Designing a minibinder against phosphopantetheine adenylyltransferase

The target was phosphopantetheine adenylyltransferase from an Actinomycetes bacterium: MTIALIPGSFDPFHNGHLEVVERATLQFDSVVVAALRNPQKSEALFDLDQRREMMAESMAHLPTVSIVAVSTLLVEVAKEVNASAIVKGLRAVSDFESELQMAQMNRQLSGVETMFIPSSSSHSFIASRLLREVARYGGDVSAFVPPPVDRALRKKFEEGTL

The starting design was a minibinder of 70 residues: QSSLSESEEEKMEKEIQEFVIEILKERGLFSPEIEKLVRIYAKAIMKHFFKNNNMTLEEAKEKVKKEILQ

Here is the predicted structure of the unmutated complex.
């Protein structure tokens, strides 16, 4: 049984992330999507439980996908789920150097290789940041996120529109 | 309320859109897939910041740049 581990902050989860997960289900027997704390950010938009709930609803149609939302290190999650590979979307060339360094470090610490899925529609880091700002200022992001995420974003910023 | 005419709003909206696109292109982060999102963002910025009458176009650009680069 091959297991893909797809890590990310997913704050918020969006259609680019969903595409990467869907493509991973075609290559692996099961997929674990792991929402992790991002230590480089001072403030998360949604807590881990909120992110897990949104993703579970968004991916309910994918029976081989499970979701974990934890504050532990990626390498510990990889061991716990017995990951065959860490799978990530790859977008711009400017991101590749940092992703390569991270992949090399994760291999050293966990023994698990990182595989990249090149995605024409997934710019997960910048897309999530831009999505947050657009939603913060009342922009309609429904075309870019699953419906549960759209609802959560609208609710999050409801007080700021009045 | 905003005191800008429809033509002035459209011009400022276009300037904000082009500014965001330039920032993303300079960082290698722009693609056709997110252009629609950038247009929506420019409209939201226009509606939010300039209805206030307290922010200039240059002040709005500085805030937008900070939020995107953060």
């Amino acid at each position: 049984m091959t297991i893909a581990l797809i890590p990310g902050s997913f704050d918020p989860f969006h259609n680019g992330h969903l595409e990467v997960v869907e493509r991973a289900t075609l290559q692996f027997d099961s997929v674990v999507v792991a929402a992790l704390r991002n230590p480089q950010k001072s403030e998360a938009l949604f807590d881990l439980d909120q992110r897990r709930e949104m993703m579970a609803e968004s991916m309910a149609h994918l029976p081989t996908v499970s979701i974990v939302a934890v504050s532990t290190l990626l390498v510990e999650v990889a061991k716990e789920v017995n990951a065959s590979a860490i799978v990530k979307g790859l977008r711009a060339v400017s991101d590749f150097e940092s992703e390569l360094q991270m992949a090399q470090m994760n291999r050293q610490l966990s023994g698990v290789e990182t595989m990249f899925i090149p995605s024409s529609s997934s710019h997960s880091f910048i897309a999530s940041r831009l999505l947050r700002e657009v939603a913060r200022y009342g922009g309609d992001v429904s075309a870019f996120v699953p419906p549960p995420v759209d609802r959560a974003l609208r609710k999050k910023f409801e007080e700021g529109t009045l | 309320q905003s005191s800008l005419s429809e033509s002035e709003e459209e011009k400022m909206e276009k300037e904000i859109q082009e500014f965001v696109i330039e920032i993303l292109k300079e960082r290698g982060l722009f693609s056709p897939e997110i252009e629609k999102l950038v247009r929506i963002y420019a409209k939201a910025i226009m509606k939010h910041f300039f209805k206030n009458n307290n922010m200039t176009l240059e002040e709005a650009k500085e805030k937008v740049k900070k939020e995107i680069l953060q």

The site centred on a helical stretch of the target, where hydrophobic Leu130, Leu131 and Val134 lay beside Arg129, Glu133 and Tyr137, with Phe144 on a nearby loop. The binder's second helix ran across this surface, while its third helix and loops reached the edges. All the structures and outcomes that follow were computed from models of the interface, and none was measured.

1. The first variant carried Glu33→Gln and Leu37→Asn in the binder's second helix, and it scored below the starting design. Glu33 had rested against the target's Ser120 and Ser121, and Leu37 against its Leu130, Leu131, Val134 and Phe144. The variant could not be placed reliably on the target. A polar amide probably suited that hydrophobic patch poorly, although the two mutations were not separated.

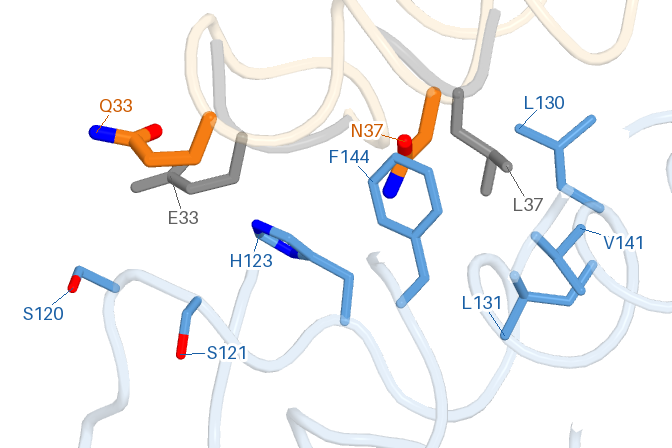
Leu37→Asn and Glu33→Gln are laid onto the earlier pose, with old side chains gray, new ones orange and target residues, including Ser121, Leu130 and Phe144, blue. Here and below, any dashes link polar atoms that lie close in one sampled model; some don't hold up in repeat predictions, and the text doesn't count them.

2. With His48→Tyr, further along the same helix, predicted affinity was lower than for the running best, still the starting design. His48 had leaned on the target's Tyr137, and the new complex was too uncertain to assign contacts. The larger ring may have fitted less easily there.

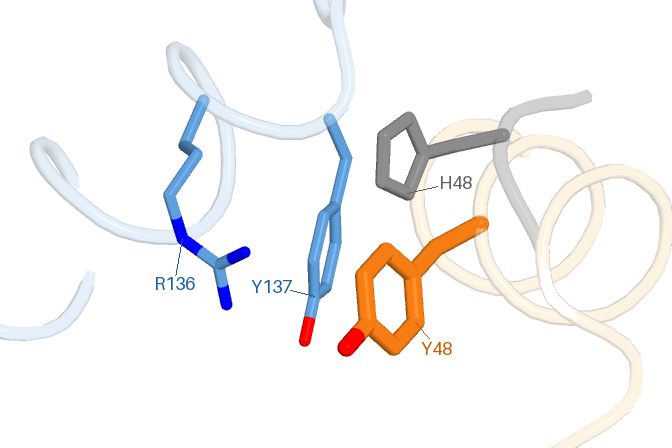
His48→Tyr is shown beside the target's Arg136 and Tyr137.

3. Tyr41→Met, in the middle of the second helix, scored below the running best. The tyrosine had spanned the target's Leu130, Glu133, Val134 and Tyr137, whereas the variant found no dependable position. A flexible methionine presumably could not replace the broad ring and its hydroxyl.

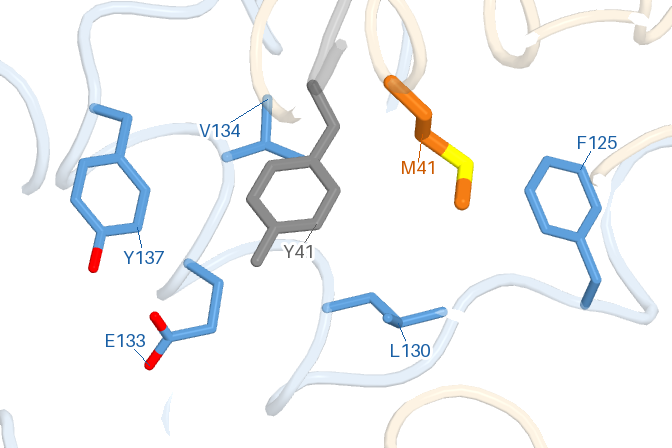
Tyr41→Met appears with the target's Leu130, Glu133, Val134 and Tyr137.

4. Next came Leu37→Ile with Tyr41→Phe, and predicted affinity was lower. Both original residues had touched the target's Leu130 and Val134, and the new arrangement was uncertain. One mutation moved a side-chain branch and the other removed a hydroxyl, suggesting that hydrophobicity alone was not enough at one or both positions.

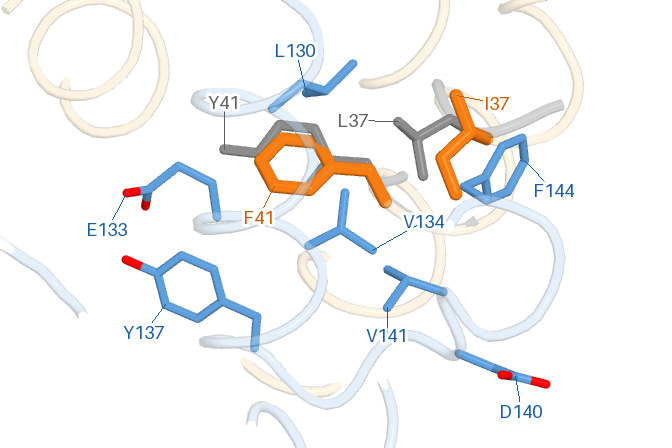
Leu37→Ile and Tyr41→Phe are overlaid on the earlier pose near the target's Leu130, Glu133, Val134 and Phe144.

5. Leu24→Arg in the first helix and Ala44→Trp in the second together scored far below the running best. Leu24 had only grazed the target's Ile126, while Ala44 had sat against its Tyr137. No trustworthy complex emerged. Tryptophan plausibly crowded a space that fitted a methyl group, though the new charge could also have contributed.

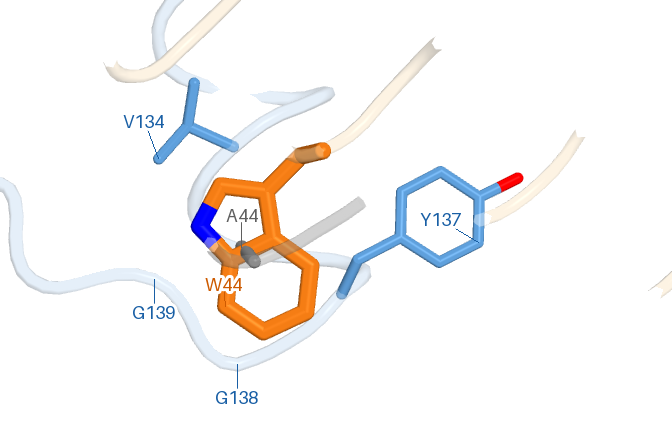
Ala44→Trp is shown with the target's Val134, Tyr137, Gly138 and Gly139.

6. Pairing His48→Phe with Gln70→Glu, at the binder's C-terminus, gave lower predicted affinity. His48 had met the target's Tyr137, and Gln70 had made a backbone hydrogen bond to its Arg129. The new contacts could not be established. Another larger ring at position 48 had accompanied a loss, but here the glutamate might have shared the blame.

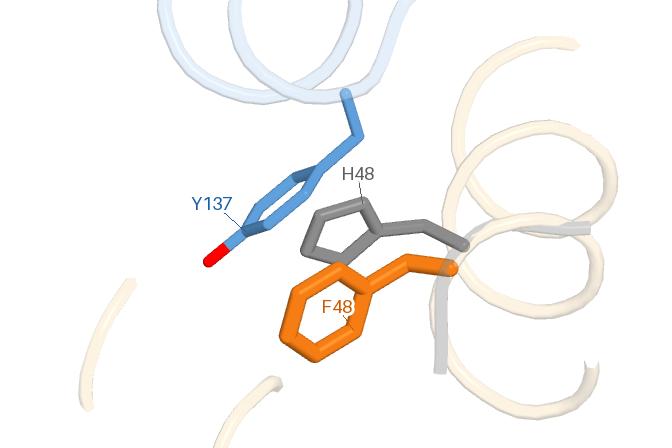
His48→Phe is laid onto the earlier pose beside the target's Tyr137.

7. The variant with Glu33→Lys in the second helix and Lys63→Leu in the third scored far below the running best. Glu33 had adjoined the target's Ser120 and Ser121, and Lys63 had just brushed its Tyr137. With the variant's placement unresolved, these modest contacts did not explain so large a drop.

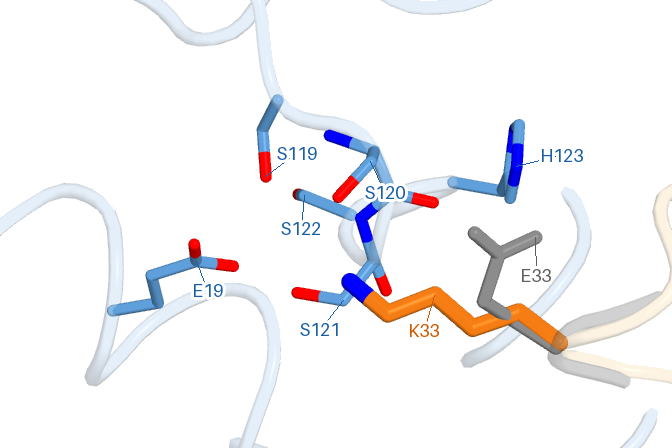
Glu33→Lys is overlaid on the earlier pose near the target's Ser120, Ser121 and Ser122.

8. Leu29→Glu, in the loop after the first helix, scored above the starting design and became the running best. Leucine had touched the target's Ile126, whereas glutamate kept no lasting contact with the target. The contacts therefore did not account for the gain. Perhaps this loop position was better served by a side chain that was comfortable in water.

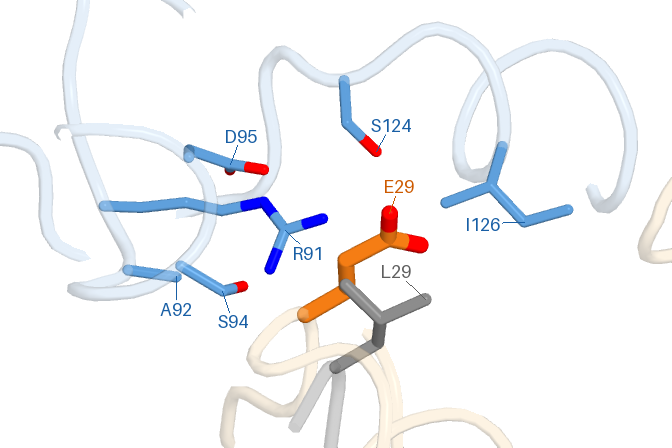
Leu29→Glu appears with the target's Arg91, Ala92, Ser94 and Ile126.

9. With Lys36→Ile in the second helix and Glu67→Ala in the third, predicted affinity was higher, and both were carried forward. Lys36 had lain against the target's Phe144, which isoleucine only skimmed. Glu67 had hydrogen-bonded to the target's Tyr137 but also sat close to its negatively charged Glu133. Alanine gave up the bond and still touched Glu133. Relief of charge repulsion was a likely explanation, although neither mutation was tested alone.

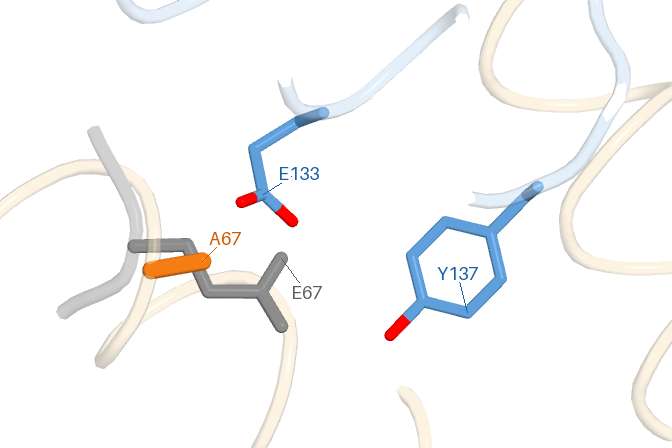
Glu67→Ala is shown beside the target's Glu133 and Tyr137.

10. Glu29→Leu, Leu37→Arg, Lys63→His and Leu69→Met came together and scored far below the running best. The binder sat differently on the target. Leu37 had nestled among the target's Phe125, Leu130, Leu131, Val134 and Phe144; arginine kept only Phe144 of these and hydrogen-bonded to the backbone of the target's Ser122. The other positions, previously without stable partners, all found some on the target: Leu29 met Ala92 and Ser121, His63 hydrogen-bonded to Glu133, and Met69 touched Val93. These additions apparently could not make up for losing the leucine's hydrophobic fit, though no mutation was isolated.

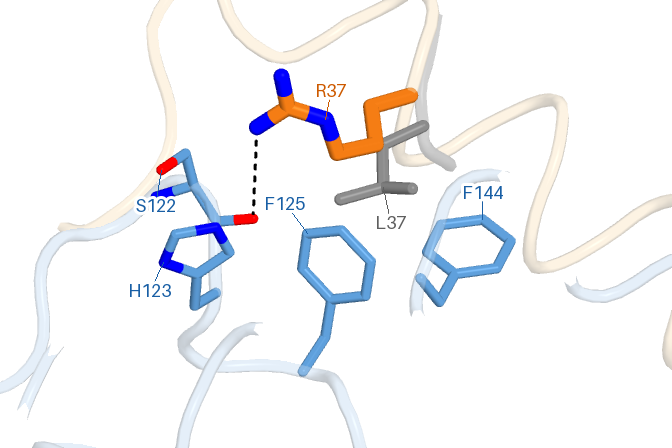
Leu37→Arg is shown near the target's Ser122, Phe125 and Phe144, with the old binder laid onto the new pose.

11. Ile68→Leu, in the third helix, left predicted affinity essentially unchanged and was not kept. Both residues made a backbone hydrogen bond to the target's Arg129, an interaction that seemed indifferent to where the side chain branched.

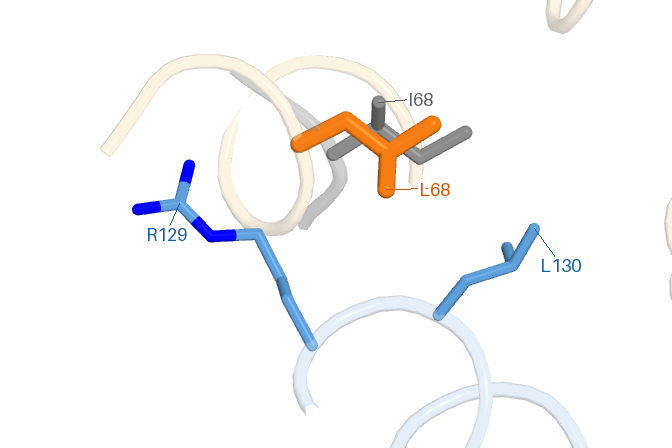
Ile68→Leu appears with the target's Arg129 and Leu130.

12. Phe30→Leu, in the loop between the first two helices, scored far below the running best. Phe30 had held no consistent contact with the target, yet without it the binder could not be docked with confidence. Direct contacts offered no explanation; the ring may have supported the binder's own shape.

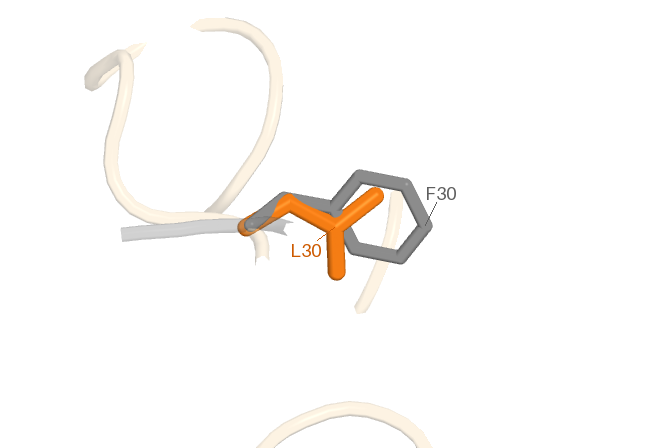
Phe30→Leu is laid onto the earlier pose, with no target residue close enough to be drawn.

13. For Glu33→Ile with Ala44→Lys, both in the second helix, predicted affinity was far lower. In the running best, Glu33 touched the target's Phe125 and Ala44 its Tyr137; the variant's contacts were uncertain. A long side chain at position 44 may have run short of room, as suggested for tryptophan, but losing Glu33 could also have mattered.

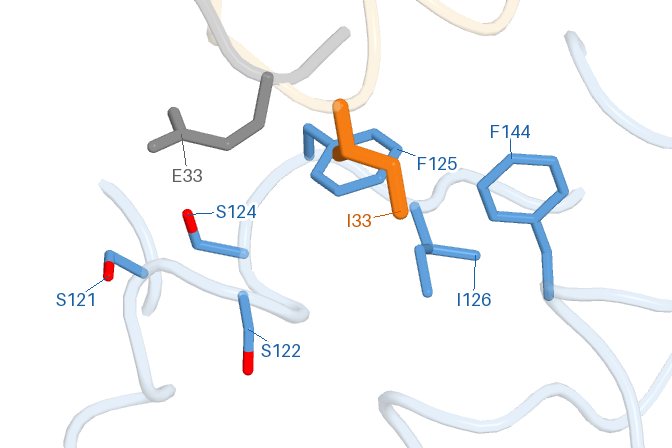
Glu33→Ile is overlaid on the earlier pose near the target's Ser121, Phe125 and Phe144.

14. Glu29→Val in the loop and Leu69→Phe in the third helix scored far below the running best. Neither original residue had a persistent partner on the target, and no clear binding arrangement emerged, so the contacts left the drop unexplained. A preference for a polar residue at position 29 would have fitted the earlier results.

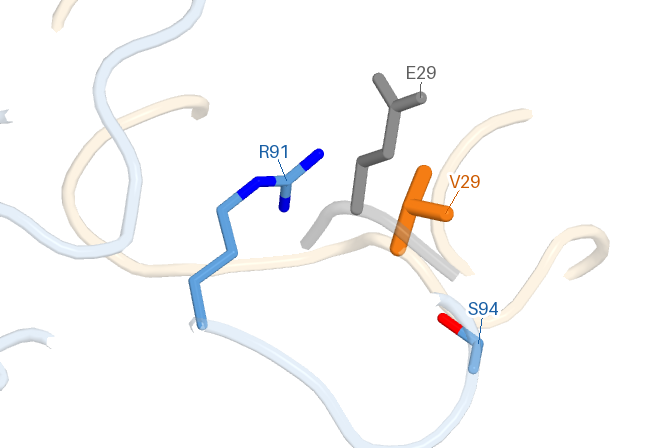
Glu29→Val is laid onto the earlier pose near the target's Arg91 and Ser94.

15. Val20→Ile, Ile45→Leu, Lys63→His and Ile68→Leu, spread over all three helices, scored above the running best and were all retained. Position 20 stayed out of the interface, and position 68 kept its backbone bond to the target's Arg129. Leu45 settled against the target's Tyr137, which isoleucine had scarcely reached. Where Lys63 had lacked a stable partner, His63 hydrogen-bonded to the target's Glu133 and Tyr137 and rested against the latter. The binder's Tyr41 also gained a hydrogen bond to Glu133 while losing contact with Tyr137. This polar network plausibly helped, but histidine had not rescued the tenth variant and could not take sole credit.

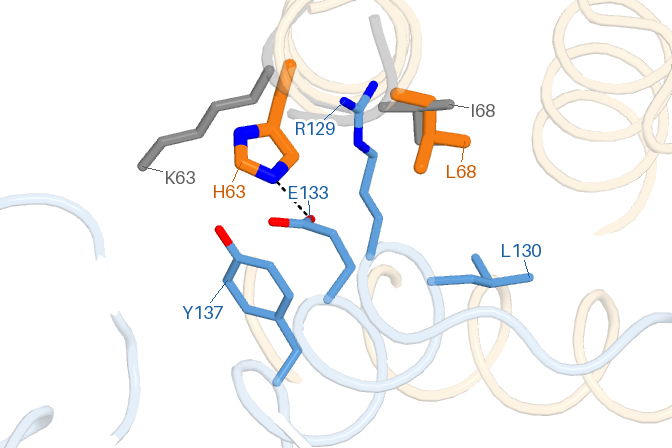
Ile68→Leu and Lys63→His are shown with the target's Arg129, Leu130, Glu133 and Tyr137.

16. Ile36→Ser with Leu69→Phe gave higher predicted affinity, and the pair joined the running best. Serine maintained the contact that Ile36 by then made with the target's Phe144. Leu69 had only brushed the target's Arg129, whereas phenylalanine lay against its Ile126. The binder's Leu68 gained contacts with the target's Leu130 and Glu133, and the binder's Arg27 was no longer near the like charge of Arg129. Closer packing of the third helix and less repulsion may both have helped. Phe69 had also appeared in the fourteenth variant, so that loss probably reflected Val29 or the different background.

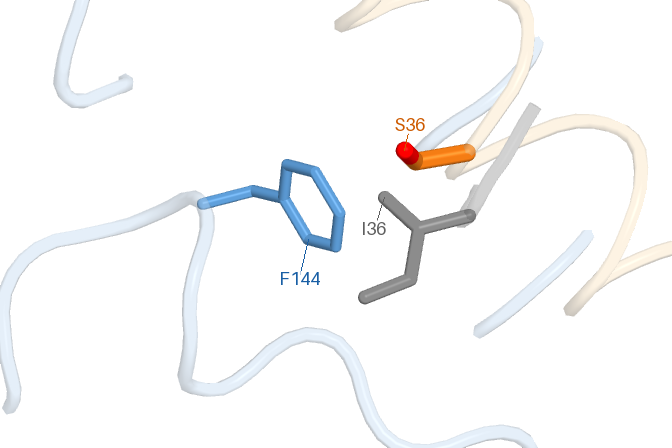
Ile36→Ser appears beside the target's Phe144.

The sixteenth variant was the best overall and scored far above the start, with a confidently predicted interface. It differed from the starting design by Val20→Ile, Leu29→Glu, Lys36→Ser, Ile45→Leu, Lys63→His, Glu67→Ala, Ile68→Leu and Leu69→Phe.

Its sequence was: QSSLSESEEEKMEKEIQEFIIEILKERGEFSPEIESLVRIYAKALMKHFFKNNNMTLEEAKEHVKKALFQ

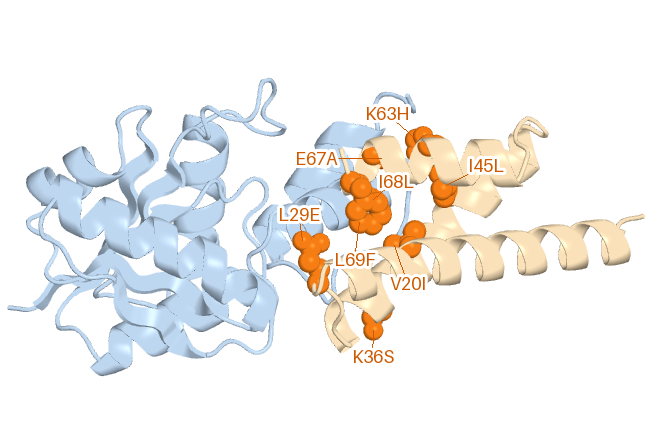
The whole final complex is shown with the target pale blue, the binder pale orange and the side chains that differ from the start as orange spheres.

Against this target, the predictions favored a binder anchored by its second helix. Leucine at position 37 met the target's Leu130, Leu131, Val134 and Phe144, with the binder's Ile40 alongside, and tyrosine at 41 offered both a broad ring and a hydrogen bond to the target's Glu133. Around the target's Tyr137, they favored a small alanine at 44, leucine at 45 and histidine at 48. In the third helix, the preferred combination was a hydrogen-bonding histidine at 63, a small uncharged residue at 67, and hydrophobic side chains at 68 and 69 reaching the target's Leu130 and Ile126. Position 36 accepted quite different side chains, while the loop did best with glutamate at 29 and phenylalanine at 30.

The predictions argued against replacing the binder's Phe30 or Tyr41, or enlarging its ring at 48. With less certainty, because those mutations came in groups, they also disfavored polar or charged residues at 37, bulk at 44, replacing Glu33, and a negative charge at 67 facing the target's Glu133.